# Nanobody design against a fervidolysin-like prodomain protein

The target is a fervidolysin-like N-terminal prodomain domain-containing protein from unclassified Zetaproteobacteria.

Target sequence: MLSAGTSGKQFEANQLLVQFSADIPATKARAAIIAQGGRVVREIKAMQVYHVLLPVGNSLMDELERYRRIRGVIFAEASYRRPVRNSNVRE

Starting nanobody: DVQLVESGGGLVQPGGSLRLSCAASESISSRSPMAWYRQGPGEQRELVAVIIGGGSTYYADSVKGRFTISRDNAKNMVYLLMSNLRPEDTAVYYCNRLFGGPWGQGTQVTVSS

Backbone model:
């Protein structure tokens, strides 16, 4: 049980969902995400949709614009961000 | 707090149809991907259908051709039309943002003769 004095009000890092065109191989899609500093935590291969954790400190809006400009990206949108109680941010 | 309310489930015979509804208590951006999931007894929750901001839809292979996801952004509603139901579709159905937050209580669908 958490004490009241150490609320530790943190959220997961900013996150987005990005979809690549089907003609972009998955290896290239992942490489592009890594090149932006993102980390893929989940994916739906059939849709070429990736759930990406963003670097701490980066503006979500700036990141969305950057992802939307990547060749082959169909959409990029903000994803839900959970409050983090024990820093379990991995898949 | 979790403010997605699923409804429309029930008992139906094989081959039957049901329409599930998902009412969100807060506005959800019309561009946010929304999804339906289901969880059968003793099984893990699985993704069933997705609707993306542009209206594009995706379906799990097990339901493709039988289920249709749609949304009504003016009413802040997401729907799942289920046709030609089979016993293996028996599950609690949940809606959420794709890879999203807190789960609602879900709505039970039971397909049995």
């Amino acid at each position: 049980m958490l004490s009241a004095g150490t609320s530790g009000k943190q959220f997961e890092a900013n996150q987005l969902l990005v979809q690549f065109s089907a003609d972009i191989p998955a290896t290239k899609a992942r490489a592009a995400i890594i090149a932006q500093g993102g980390r893929v935590v989940r994916e739906i291969k059939a849709m070429q949709v990736y759930h990406v954790l963003l670097p701490v400190g980066n503006s979500l809006m700036d990141e969305l614009e950057r992802y939307r400009r990547i060749r082959g990206v169909i959409f990029a949108e903000a994803s839900y961000r959970r409050p983090v109680r024990n820093s379990n941010v991995r898949e | 707090d979790v403010q997605l309310v699923e409804s429309g489930g029930g008992l139906v015979q094989p081959g039957g149809s049901l329409r599930l509804s998902c009412a969100a208590s807060e506005s959800i951006s019309s561009r946010s991907p929304m999804a339906w999931y289901r969880q059968g007894p003793g099984e893990q929750r699985e993704l069933v259908a997705v609707i993306i901001g542009g209206g594009s839809t995706y379906y799990a292979d097990s339901v493709k051709g039988r289920f249709t996801i749609s949304r009504d952004n003016a009413k802040n509603m997401v729907y799942l039309l289920m046709s030609n139901l089979r016993p293996e579709d028996t599950a609690v159905y949940y809606c959420n943002r794709l890879f999203g937050g807190p789960w609602g209580q879900g709505t039970q669908v039971t397909v049995s003769s």

All structures and binding outcomes here are computed predictions, not laboratory measurements.

## CDR1 and the target's strands

The first step substitutes P to F at position 33, in CDR1 (numbering is sequential along each chain, not an antibody scheme). This is predicted to be neutral. Proline rests against target L17 and F75, and the phenyl ring also reaches V49 and E77. The wider contact brings no advantage by itself, so the starting design remains the parent sequence.

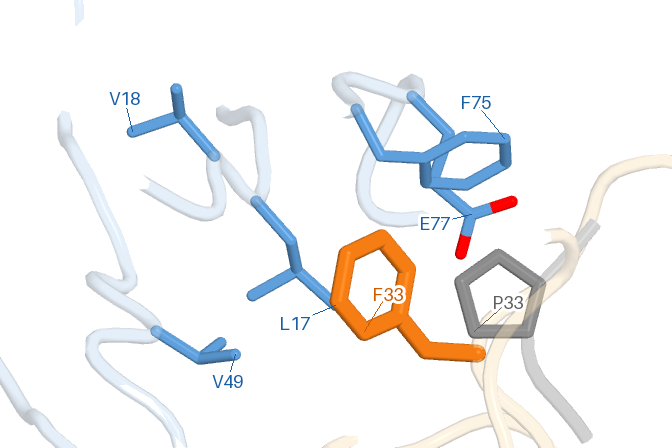
P to F at position 33 near target L17, V49, F75 and E77, with the old side chain gray, the new one orange and target residues blue. Each close-up shows one of several predicted models, with close polar atoms joined by dashes; the discussion ignores those that don't recur across predictions.

The next step combines S to P at position 32 with P to F at position 33. The pair ranks better and becomes the parent sequence. Serine has no stable contact, whereas P32 lies against target F75 and E77. F33 now extends to target V18, Q19 and A76 as well, and its backbone hydrogen-bonds to E77. Binder I52 also meets target Q19. Since F33 alone is neutral, proline probably shapes the loop so that the ring seats properly.

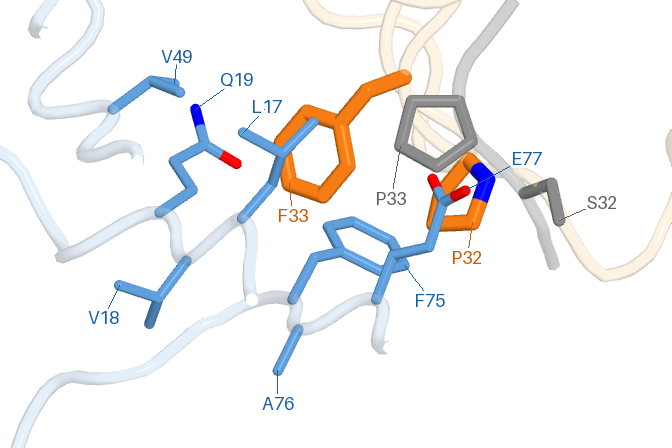
S to P at position 32 and P to F at position 33, with target L17, Q19, F75 and E77.

## CDR2 and CDR3 around target M47 and I44

Two CDR2 substitutions follow, I to N at position 52 and Y to I at position 58. The variant ranks far worse, with no reliable binding pose, and is dropped. In the parent sequence, I52 contacts target Q19, M47 and F75, while Y58 covers target I44, A46 and M47. A polar amide and the loss of a broad ring could each disrupt this largely hydrophobic patch.

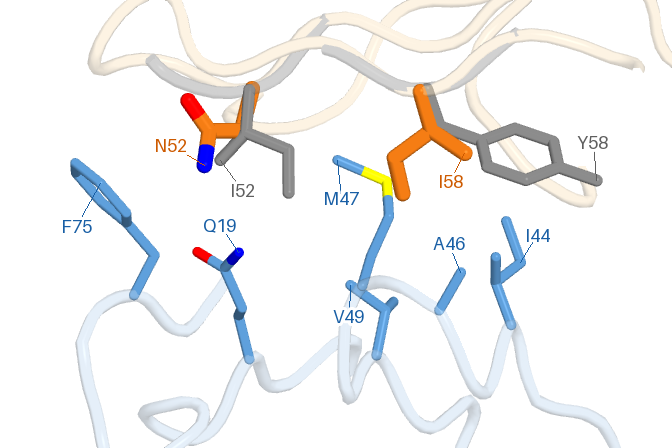
I to N at position 52 and Y to I at position 58, overlaid on the parent sequence's pose near target Q19, I44, M47 and F75.

With F to W at position 99, in CDR3, the modelled interaction gets stronger. Tryptophan keeps phenylalanine's contacts with target L17, R42, I44 and H51 and adds E43 and V49. Its larger ring appears to cover these strands more completely. W99 is carried forward.

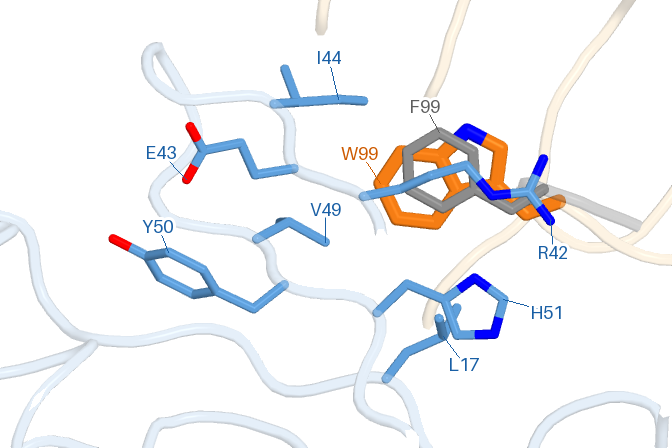
F to W at position 99, with target L17, R42, E43, I44, V49 and H51.

Pairing I to V at position 52 with G to E at position 101 leaves the ranking about the same. Valine retains isoleucine's contacts with target Q19, M47 and F75. In CDR3, G101 only grazes target Y80, and E101 grazes Y80 and R82 without forming a salt bridge. Neither substitution is kept.

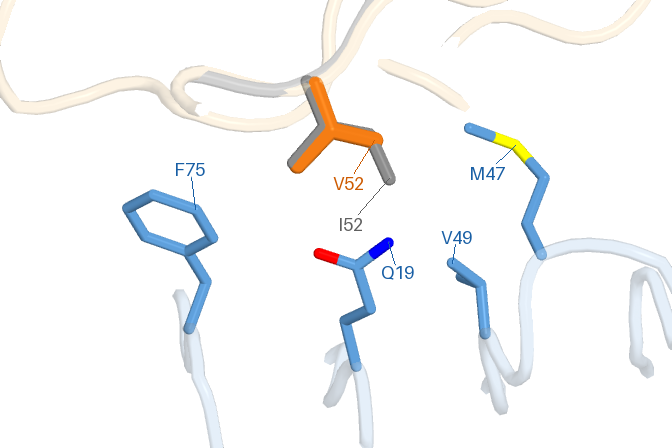
I to V at position 52, with target Q19, M47, V49 and F75.

The following step makes T to I at position 57 and L to W at position 98. It is predicted to be strongly deleterious, and the model cannot place the nanobody with confidence. T57, in CDR2, only brushes target M47, while L98, in CDR3, fits against target L17 and I44. Tryptophan may be too bulky there, although I57 could contribute. The parent sequence stands.

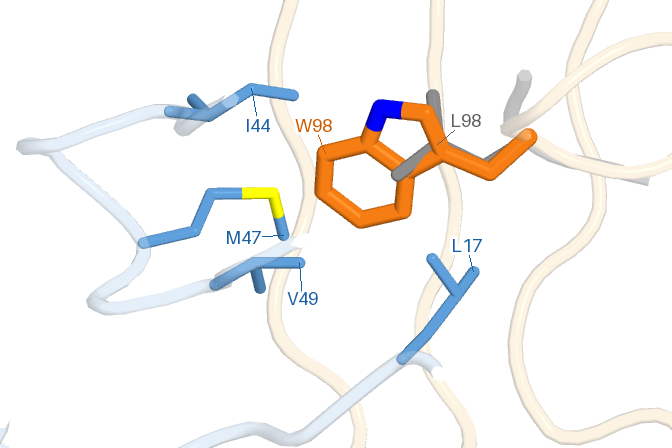
L to W at position 98, overlaid on the parent sequence's pose near target L17, I44, M47 and V49.

I to V at position 52 returns, now with G to R at position 54. This combination is expected to help, and both substitutions enter the parent sequence. V52 again contacts target Q19, M47 and F75. G54 skims target F75, while R54 has no lasting contact. Nearby, binder S56 gains a hydrogen bond to target Q19, suggesting a small adjustment of CDR2. The earlier neutral result with V52 hints that R54 matters, but neither is tested alone.

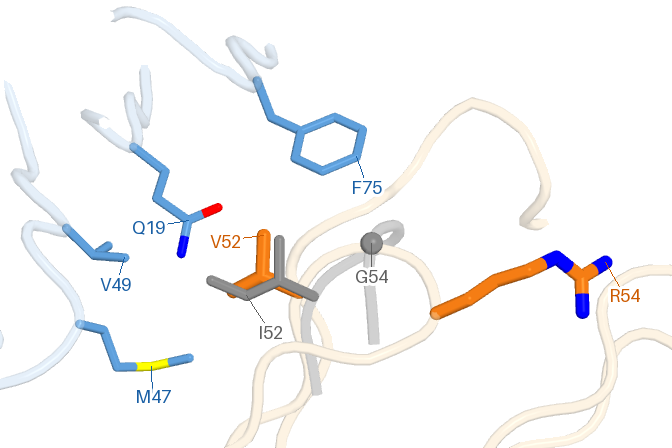
I to V at position 52 and G to R at position 54, with target Q19, M47, V49 and F75.

## CDR1 and CDR3 around target L17 and F75

After F to I at position 33, the modelled interaction gets much weaker. Isoleucine keeps target L17, F75 and E77, including the backbone hydrogen bond, but gives up V18, Q19, V49 and A76. Binder R31 also loses target E77, and binder W99 loses target V49. Hydrophobicity alone seems insufficient, since the branched side chain lacks the ring's reach. F33 stays.

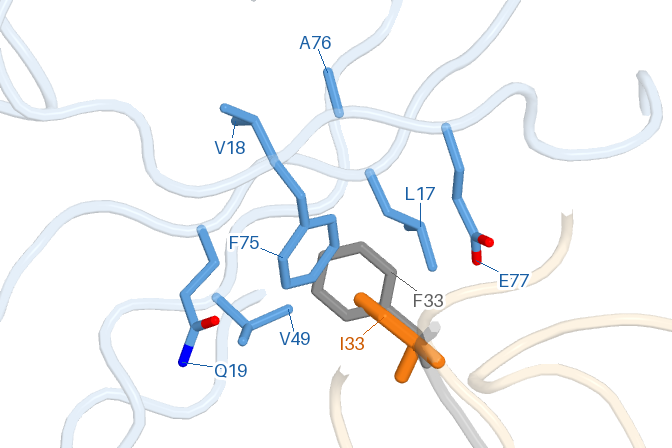
F to I at position 33, with target L17, V18, Q19, V49, F75, A76 and E77.

A variant with F to Y at position 33 and L to W at position 98 ranks far worse and is discarded. No dependable pose emerges. In the parent sequence, F33 is closely surrounded by the target's strands and L98 lies against target I44. The added hydroxyl may be hard to accommodate, but W98 also appears in an earlier poor variant, so tyrosine's own effect is unknown.

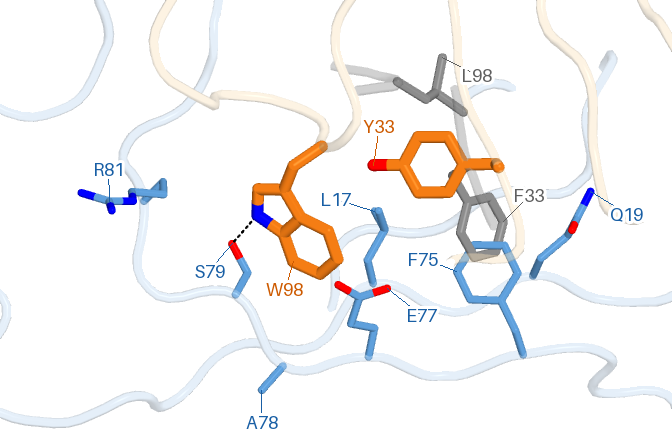
F to Y at position 33 and L to W at position 98, with target L17, Q19, F75 and E77.

Substituting P to G at position 32 is expected to hurt. Proline sits firmly on target F75 and E77, which glycine scarcely reaches. Binder R31 shifts from target E77 to F75, and binder V52 loses target Q19. As with the original serine, the more flexible residue seems to support the neighboring contacts less well. P32 is retained.

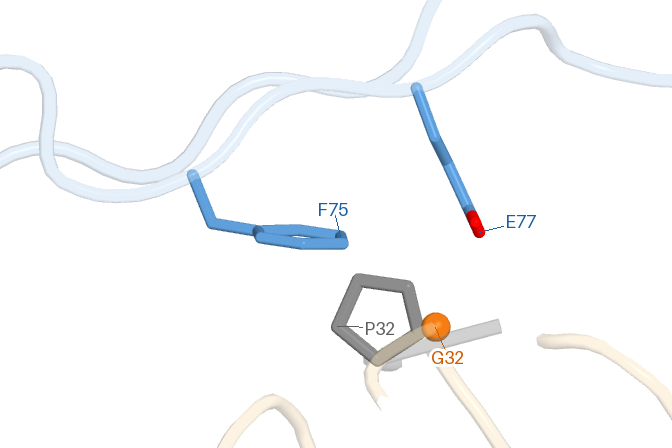
P to G at position 32, with target F75 and E77.

## Position 98 and target I44

The next step joins G to A at position 53 with L to F at position 98. It is predicted to be strongly deleterious and yields no convincing pose. G53, in CDR2, lightly touches target F75, and L98 contacts target I44. Alanine might strain the glycine-containing turn, or phenylalanine might crowd the interface. Neither is adopted.

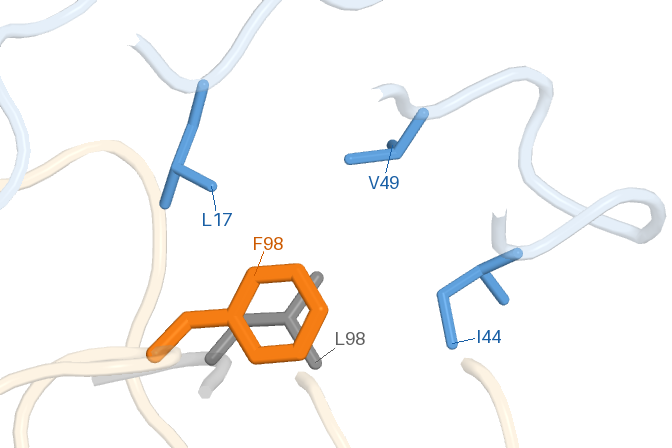
L to F at position 98, with target L17, I44 and V49.

R to K at position 31 together with L to D at position 98 also ranks far worse, again without a trustworthy pose. R31, in CDR1, normally lies against target E77, and lysine preserves its charge. Aspartate is the more drastic substitution, putting a charge where leucine meets the hydrophobic target I44. That is a plausible but unproven cause. The parent sequence is unchanged.

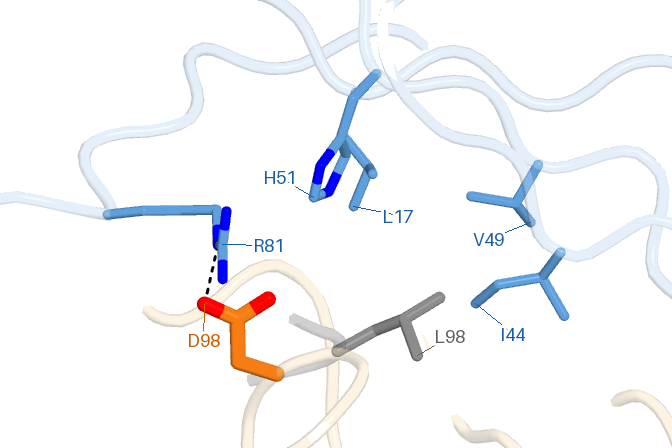
L to D at position 98, with target L17, I44, V49 and H51.

When R to K at position 31 accompanies L to F at position 98, the modelled interaction gets much weaker, and the pair is set aside. K31 largely loses arginine's contact with target E77, which forms a salt bridge with binder R97. F98 keeps target I44 and adds L17 and V49. These gains do not explain the decline, and they show that more contact need not mean a better design.

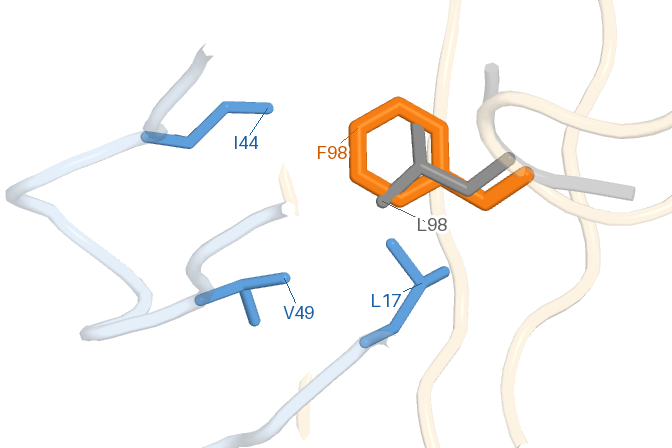
L to F at position 98, with target L17, I44 and V49.

## Loop positions near target R82, M47 and E77

P to Y at position 102, in CDR3, is predicted to be neutral. Proline hardly touches target R82, whereas tyrosine lies against it and forms a hydrogen bond. A polar contact on this target loop may gain little over contact with water. P102 remains.

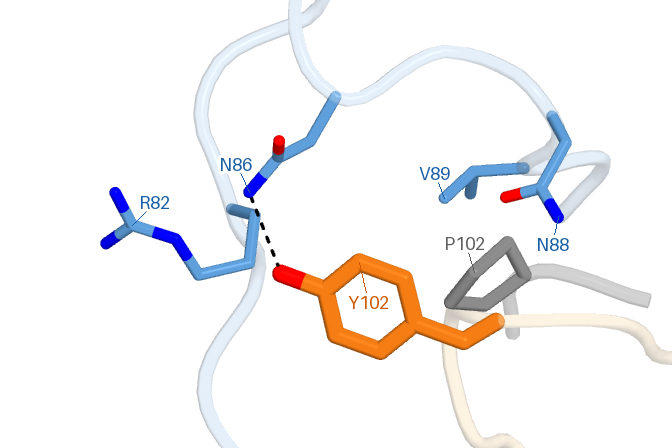
P to Y at position 102, with target R82, N86, N88 and V89.

The ranking holds about steady with T to S at position 57. Both residues only brush target M47, so threonine's extra methyl group probably contributes little. The parent sequence keeps T57.

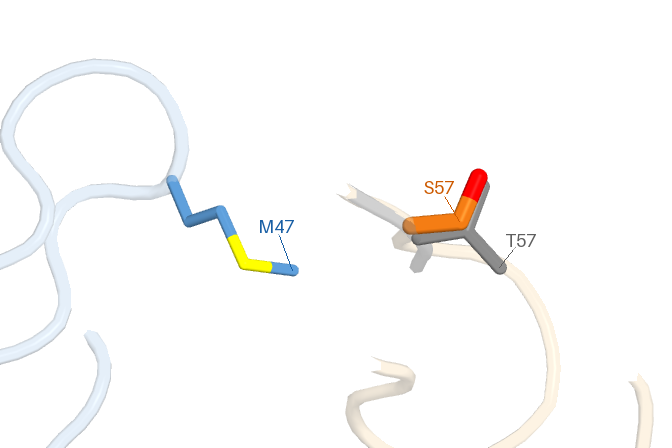
T to S at position 57, with target M47.

S to N at position 30, in CDR1, is likewise expected to make little difference. Either small polar side chain makes only glancing contact with target E77, and the substitution is not carried forward.

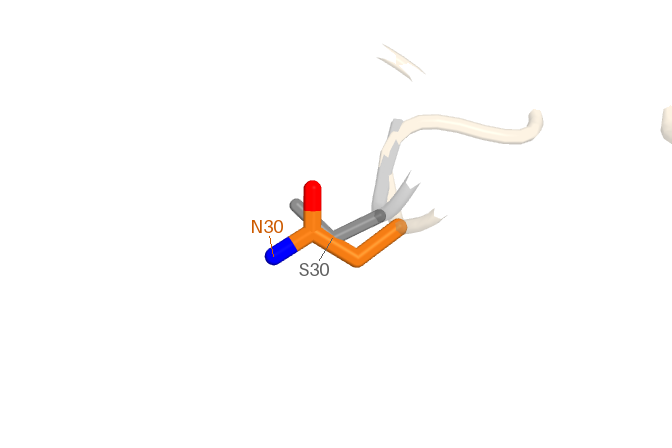
S to N at position 30, with no target residue close enough to be drawn.

## The interface as a whole

The best design carries P32, F33, V52, R54 and W99. It ranks far better than the starting nanobody, and its interface is predicted with confidence.

Final nanobody: DVQLVESGGGLVQPGGSLRLSCAASESISSRPFMAWYRQGPGEQRELVAVIVGRGSTYYADSVKGRFTISRDNAKNMVYLLMSNLRPEDTAVYYCNRLWGGPWGQGTQVTVSS

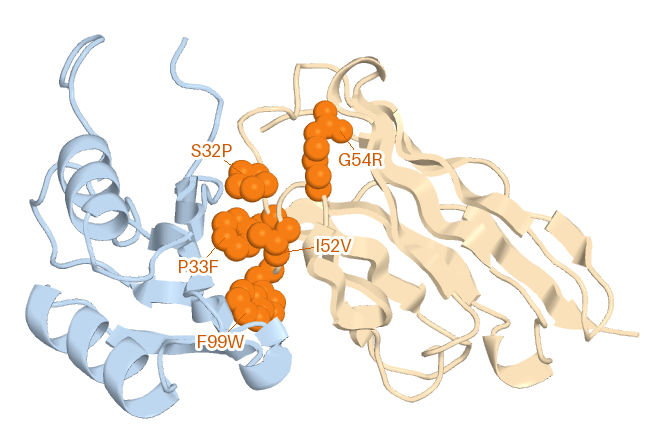
The final complex, with the target pale blue, the nanobody pale orange and the side chains that differ from the start as orange spheres.

The predictions favor two aromatic anchors on the target's strands. Binder F33 covers target L17 through Q19, V49 and F75 through E77, and its benefit appears when proline precedes it. Binder W99 spans target L17, R42 through I44, V49 and H51.

Around these anchors, the favored design covers target M47 with binder V50, V52 and Y58, and target I44 with binder Y58 and L98. Position 52 accepts either valine or isoleucine, and R54 accompanies V52 without a stable contact of its own. Binder R31 lies against target E77, while binder S56 hydrogen-bonds to target Q19 and binder R97 to the backbone of target Y80.

The predictions argue against glycine at position 32, isoleucine at position 33, and the pairing of N52 with I58. Leucine is the safest choice at position 98, since every variant with an aromatic or charged residue there ranks far worse, though each carries a second substitution. The substitutions tried alone at positions 30, 57 and 102 matter little, so the modelled priority is a close hydrophobic fit to the strands and to target M47.